Researcher: A tyrosine on a helix marks this site on RelE, an addiction module toxin from Acidobacteriota. The binder is a nanobody, numbered sequentially along its chain.

Target: MPPPLKPVIWLGDSLRELKTFPAAVQDEMGFAIYLAQCRQKHVSAKPLKGLGAGVLEVVSDHRAGTFRAVYTVRFADRVYVLHAFQKKSETGVATPKADIDLIAQRLKQAAALNAQKG

Starting binder: QVQLVESGGGSVQAGGSLRLSCAASGNLSSFNVLGWFRQAPGKEREGVAALVLRVGNTYYADSVKGRFTVSLDNAKNTVYLQMNSLKPEDTALYYCAAIKRLLPGDIFDPENYDYWGQGTQVTVSA

Here is the predicted structure of the unmutated complex.
């Protein structure tokens, strides 16, 4: 019997932002997060460094731009989607500081929410 | 515009079996999830079984686990629900449903399903 799907908690505006992406991007990011619900990892998901273990980022390149979704796999019973955003076409490959700060803030929120479940 | 049509409902004694079919006017393999729901009189619609097409994963309500099996026949463009060891509490109107775009969450939340059939009645007598 496969284990039940982990519930998904969408922090802040992450669901609303993801819904604004092109359909193909939404499908791939949705599938990556679905695999996290299954306790599996999408082939394109990579650890987001600097925030401790169990924070993943999926990058989807599209003719409209580069899109990113960041979510947790560190919690046993829930997946938290921390941020979904489009990286503007600048030269660096690094995530902008504002997005990194928001992800870090929402990771603290995820940890607090997860500790409250009882 | 995709239309879903269920068939195979009917009356059966407890312990019996039925196979429900759901045919589509469009290509079922273009959806992310195919699901079965049911609604008993005076109750809310509840999820019964679901199939995530991209990976073939199946999910079942606890009340039907081990008794019901969902499957897809791509060649016939038809999804099936095999129902074994039927009980009177399985009596309900059964709906086929589909999700076009996979948004992660509760696979049995009916609000996530974009397309619905009209339903087929299953009645299980004691």
């Amino acid at each position: 019997m496969p284990p039940p799907l982990k519930p998904v908690i969408w922090l802040g505006d992450s669901l609303r932002e993801l819904k604004t992406f092109p359909a193909a991007v939404q499908d791939e990011m949705g599938f990556a997060i679905y695999l996290a619900q299954c306790r599996q990892k999408h082939v394109s998901a990579k650890p987001l460094k600097g925030l401790g273990a169990g924070v993943l980022e999926v990058v989807s390149d599209h003719r409209a731009g580069t899109f990113r979704a960041v979510y947790t796999v560190r919690f046993a019973d829930r997946v938290y989607v921390l941020h979904a955003f489009q990286k503007k076409s600048e030269t660096g490959v690094a995530t902008p500081k504002a997005d990194i700060d928001l992800i870090a803030q929402r990771l603290k929120q995820a940890a607090a929410l997860n500790a409250q479940k009882g | 515009q995709v239309q879903l049509v269920e068939s195979g409902g009917g009356s059966v004694q407890a312990g019996g079996s039925l196979r429900l079919s759901c045919a589509a006017s469009g290509n079922l393999s273009s959806f992310n999830v195919l699901g079965w729901f049911r609604q008993a009189p005076g109750k809310e619609r509840e999820g019964v079984a679901a199939l995530v097409l991209r990976v073939g994963n199946t999910y079942y309500a606890d009340s039907v686990k081990g008794r019901f099996t969902v499957s897809l026949d791509n060649a016939k463009n038809t999804v099936y629900l095999q129902m074994n060891s039927l009980k009177p509490e399985d009596t309900a109107l059964y709906y086929c449903a589909a999700i076009k775009r996979l948004l992660p969450g509760d696979i049995f939340d009916p609000e996530n399903y974009d397309y619905w059939g009209q339903g087929t009645q299953v009645t299980v007598s004691a």

Modeller: All structures and outcomes here come from computation, not measurement. Each trial is compared with the reference, the best design so far.

Researcher: Describe the change in predicted affinity from Ser30→Arg and Phe31→Asn, in the binder's CDR1 loop.

Modeller: Predicted affinity holds steady, so the reference stays. Neither original residue steadily engages the target. Arg30 now forms a salt bridge with target Glu28 and Asn31 hydrogen-bonds to target Asp27, but binder Leu102 loses target Phe31, perhaps offsetting those gains.

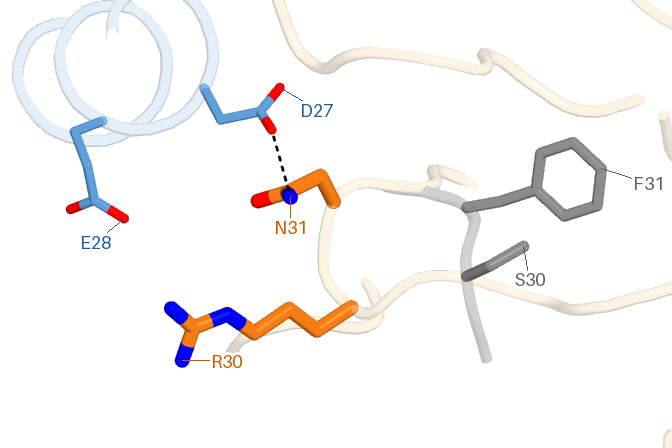
Ser30→Arg and Phe31→Asn near target Asp27 and Glu28, with the old binder laid onto the new pose, old side chains gray, new ones orange and target residues blue. Throughout, dashed lines are the polar contacts of just the one model drawn; the description keeps to bonds found in a majority of the models.

Researcher: Any binding penalty from Arg101→Leu and Leu102→Met, in CDR3?

Modeller: None predicted, and no bonus either, so neither is kept. Position 101 retains target Ala23 but loses Gln26 and the Asp27 salt bridge. Met102 preserves leucine's packing, while its backbone and binder Asn32 hydrogen-bond to that aspartate, possibly compensating.

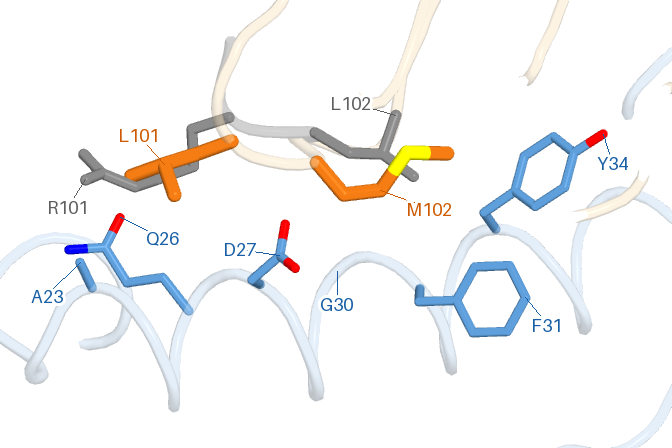
Arg101→Leu and Leu102→Met near target Ala23, Asp27, Phe31 and Tyr34.

Researcher: Should Arg54→Trp in CDR2, with Leu102→His, make binding worse?

Modeller: Yes, far worse than the reference, by prediction. Arg54 normally pairs with target Glu28 and rests against Phe31, while Leu102 covers target Gly30, Phe31 and Tyr34. The variant cannot be placed reliably, so lost charge pairing and hydrophobic packing are only plausible causes.

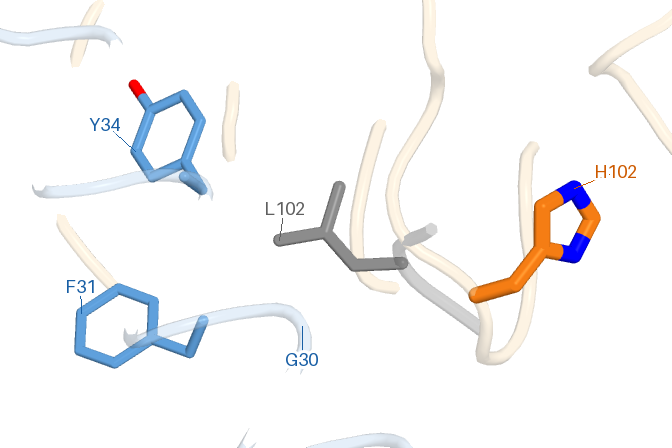
Leu102→His laid onto the earlier pose, near target Gly30, Phe31 and Tyr34.

Researcher: How does predicted affinity change with Arg101→Trp and Leu102→Met?

Modeller: It holds steady, and the reference stands. Tryptophan lies against target Ala23 and Asp27 without arginine's salt bridge. Binder Asn32 and the Met102 backbone again hydrogen-bond to that aspartate, suggesting it accepts neutral partners too.

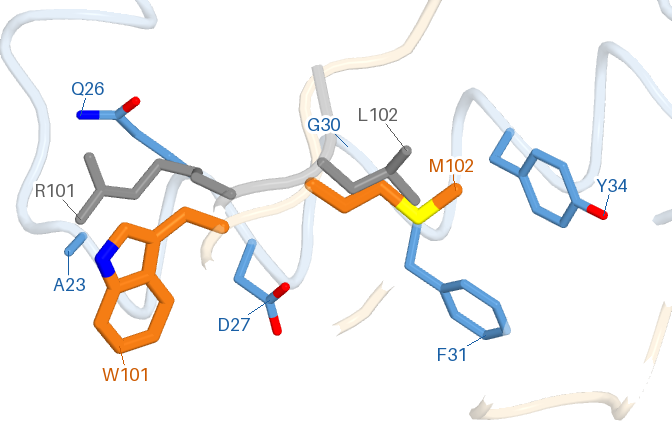
Arg101→Trp and Leu102→Met near target Ala23, Asp27, Phe31 and Tyr34.

Researcher: Any penalty from Gly105→Ser and Ile107→Thr, in CDR3?

Modeller: Yes, a predicted penalty. Gly105's backbone hydrogen bond to target Gln37 disappears, and threonine only grazes target Leu5, where isoleucine nestles. Binder Leu102 and Pro104 also lose target Phe31 and Trp10, respectively. Either mutation could be responsible, and both are dropped.

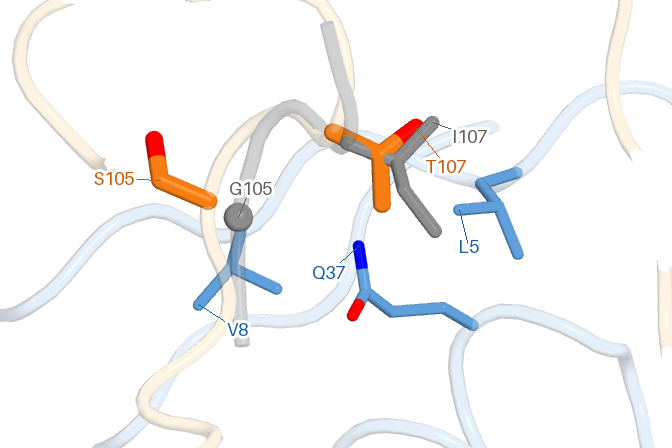
Gly105→Ser and Ile107→Thr near target Leu5, Val8 and Gln37.

Researcher: Should Tyr59→Ile in CDR2, with Gly105→Ser, weaken binding?

Modeller: Yes, predicted binding is far worse than the reference's. Isoleucine retains target Leu5 but gives up tyrosine's packing and hydrogen bond with target Tyr34. The bond to target Gln37 disappears again, and new contacts elsewhere apparently cannot compensate.

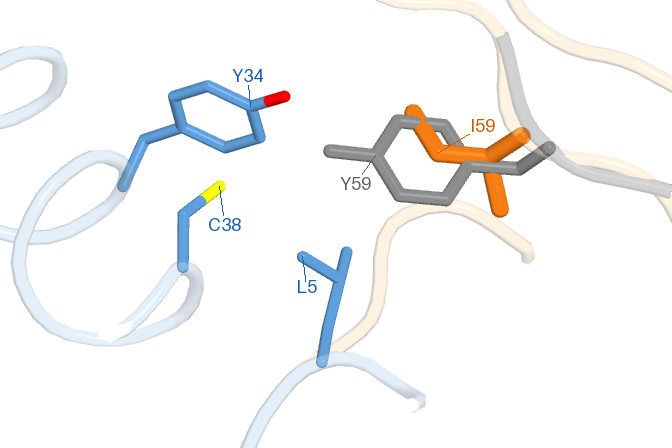
Tyr59→Ile near target Leu5, Tyr34 and Cys38.

Researcher: Describe the effect of Tyr59→Phe with Gly105→Lys.

Modeller: Predicted affinity falls sharply, with no dependable structure to explain it. Phenylalanine lacks the hydroxyl for bonding to target Tyr34, and lysine may crowd the loop beside target Gln37. This trial cannot separate those effects.

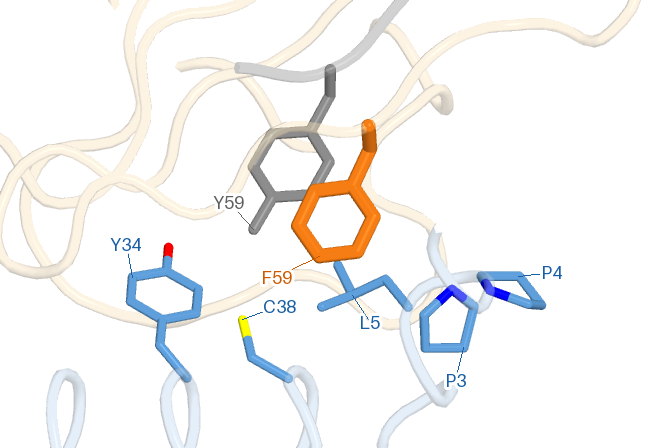
Tyr59→Phe near target Leu5, Tyr34 and Cys38.

Researcher: Any penalty from Val55→Tyr in CDR2, with Arg101→Leu?

Modeller: Yes, a large predicted one. Tyr55 keeps valine's contact with target Phe31 and adds Leu35, but binder positions 54 and 101 lose their salt bridges to target Glu28 and Asp27. Since Leu101 is tolerated alongside Met102, the bulky tyrosine may be disturbing neighbouring Arg54.

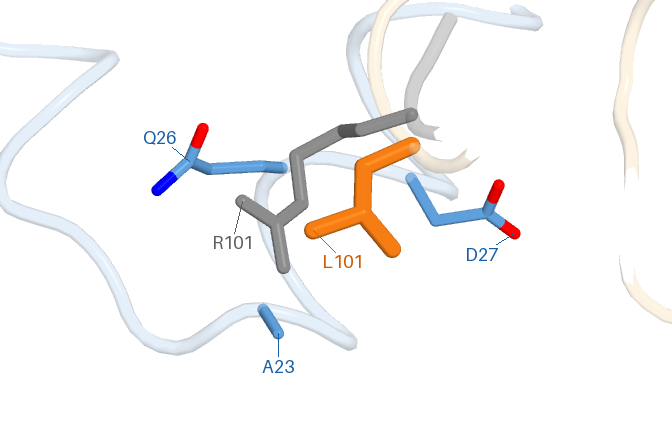
Arg101→Leu near target Ala23, Gln26 and Asp27.

Researcher: Should a variant with Tyr59→Gln, Arg101→Gly, Gly105→Ser and Ile107→Leu bind worse?

Modeller: Yes, it is predicted to bind far worse, leaving the starting design as the reference. The replaced residues engage target Leu5, Asp27, Tyr34 and Gln37, so several anchors may weaken together, though the variant's placement is uncertain.

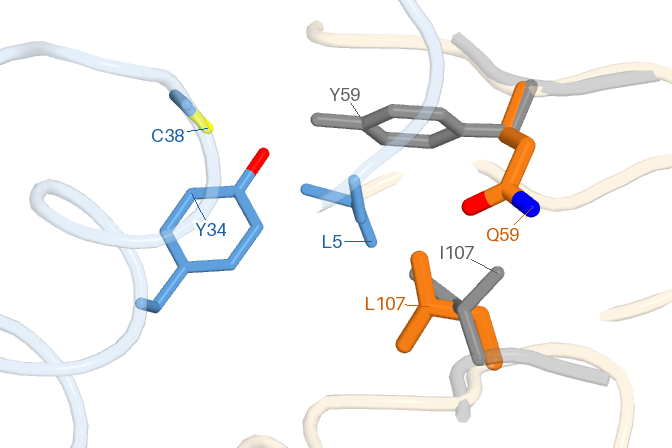
Tyr59→Gln and Ile107→Leu laid onto the earlier pose, near target Leu5, Tyr34 and Cys38.

Researcher: What do Arg101→Lys and Leu102→Met do to predicted affinity?

Modeller: It rises, and this becomes the reference. Lysine only brushes target Asp27, losing the salt bridge, while methionine leaves target Gly30, Phe31 and Tyr34 for Leu18 and Gln26. Binder Val55 gains target Tyr34, and Pro104 loses target Gly30 and Ile33. These contacts do not clearly explain the gain. Met102 brings none with Leu101 or Trp101, so its partner seems to matter.

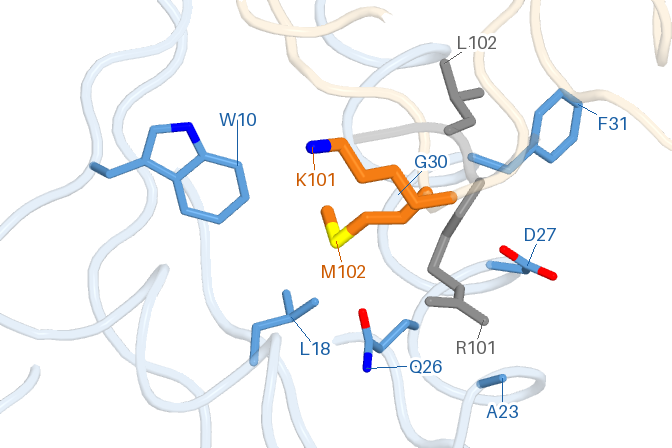
Arg101→Lys and Leu102→Met near target Leu18, Gln26, Asp27 and Phe31.

Researcher: Any penalty from Arg54→Leu and Tyr59→Val in CDR2, plus Lys100→Gly and Gly105→Gln in CDR3?

Modeller: Yes, a heavy predicted penalty, so none is kept. No trustworthy arrangement emerges. Lys100 only skims target Asp27, but the other mutations probably disrupt polar bonds to target Glu28, Tyr34 and Gln37.

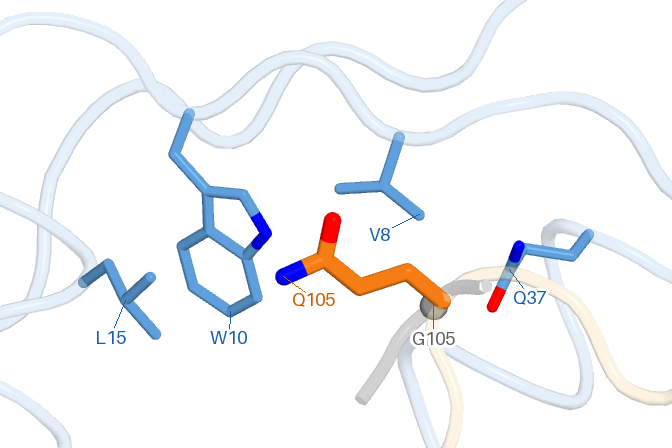
Gly105→Gln near target Val8, Trp10, Leu15 and Gln37.

Researcher: Should Phe31→Asn, Leu53→Arg, Lys101→Arg and Pro104→Gly, spanning the binder's three loops, make binding worse?

Modeller: No, it is predicted to improve, and all four carry forward. The binder shifts. Asn31 hydrogen-bonds to target Asp27's backbone, where phenylalanine makes no lasting contact. Arg101 regains its salt bridge to that residue, and binder Leu103 reaches target Lys19. Gly104, like the proline, makes only glancing contact, and position 53 still has no steady partner. Better engagement of the aspartate may help, but no mutation is isolated.

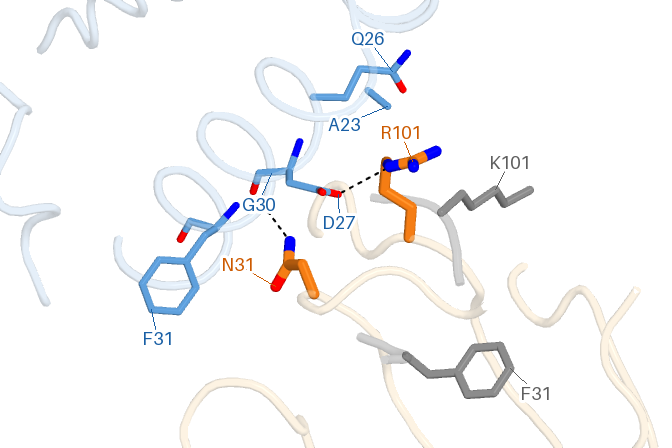
Lys101→Arg and Phe31→Asn near target Ala23, Gln26 and Asp27.

Researcher: Describe the change from Ser30→Arg and Met102→Phe.

Modeller: Predicted affinity rises, making this the reference. Position 30 trades a faint touch on target Asp27 for a salt bridge with Glu28. Phe102 meets target Tyr34, as methionine does in the shifted pose, and binder Asn31 gains target Phe31. Charge pairing and ring-against-ring packing could both contribute.

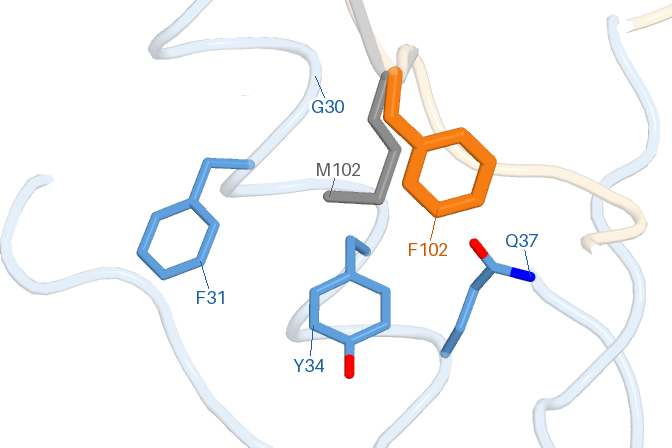
Met102→Phe near target Gly30, Phe31, Tyr34 and Gln37.

Researcher: Any penalty from Thr58→Lys and Tyr59→Phe, in CDR2?

Modeller: None predicted, nor a bonus, so the reference stays. Position 58 loses a marginal contact with target Pro2. Phe59 still lies against target Leu5 and Tyr34 without the hydrogen bond, while binder Val55 loses that tyrosine. The ring seems to matter more than the hydroxyl, which casts suspicion on Gly105→Lys in the earlier pairing.

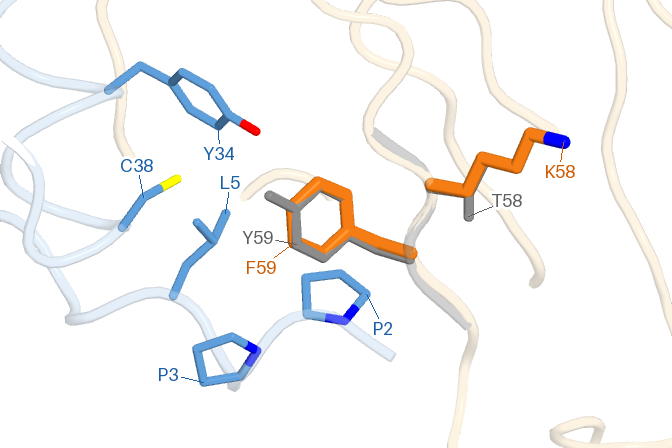
Thr58→Lys and Tyr59→Phe near target Pro2, Leu5 and Tyr34.

Researcher: Should Asn31→His in CDR1, with Phe102→Tyr, Leu103→His and Gly104→Arg in CDR3, weaken binding?

Modeller: Yes, the prediction is far worse than for the reference, and the geometry is unresolved. Histidines may spoil Asn31's bond to target Asp27 and Leu103's fit against target Leu18, Lys19 and Gln26. Added bulk near target Tyr34 and Gly30 could also interfere.

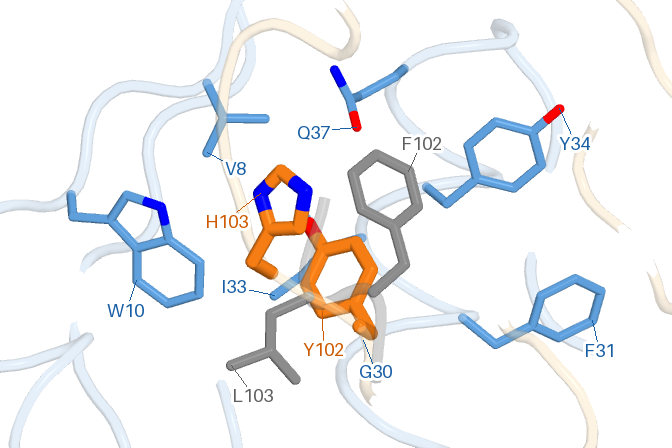
Phe102→Tyr and Leu103→His laid onto the earlier pose, near target Trp10, Gly30, Phe31 and Tyr34.

Researcher: Which design is best overall?

Modeller: The one carrying Ser30→Arg, Phe31→Asn, Leu53→Arg, Leu102→Phe and Pro104→Gly. It is predicted to bind far better than the start, with a confidently modelled interface.

Its sequence: QVQLVESGGGSVQAGGSLRLSCAASGNLSRNNVLGWFRQAPGKEREGVAALVRRVGNTYYADSVKGRFTVSLDNAKNTVYLQMNSLKPEDTALYYCAAIKRFLGGDIFDPENYDYWGQGTQVTVSA

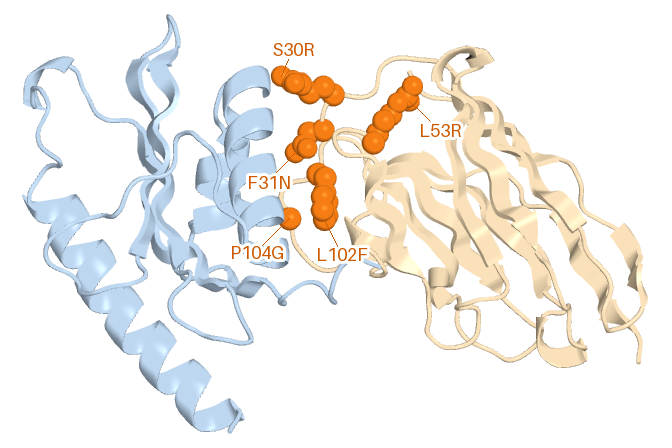
The final complex, with the target pale blue, the binder pale orange and side chains that differ from the start as orange spheres.

Researcher: What does this target want from a binder?

Modeller: The predictions favor positive charges and hydrogen-bond donors facing the target's acidic pair: binder Arg30 and Arg54 at Glu28, and Ser29, Asn31 and Arg101 at Asp27, although position 101 tolerates substitutes alongside Met102.

Around target Tyr34, they favor binder valines at 52 and 55, a hydrogen bond from Asn57, and aromatic rings at 59 and 102. Hydrophobic Leu103 and Ile107 cover target Leu18 and Leu5, while Gly105 offers its backbone to target Gln37.

They argue against replacing binder Gly105 or Arg54, removing the ring at 59, or enlarging Val55, though each warning rests on mutations made in combination.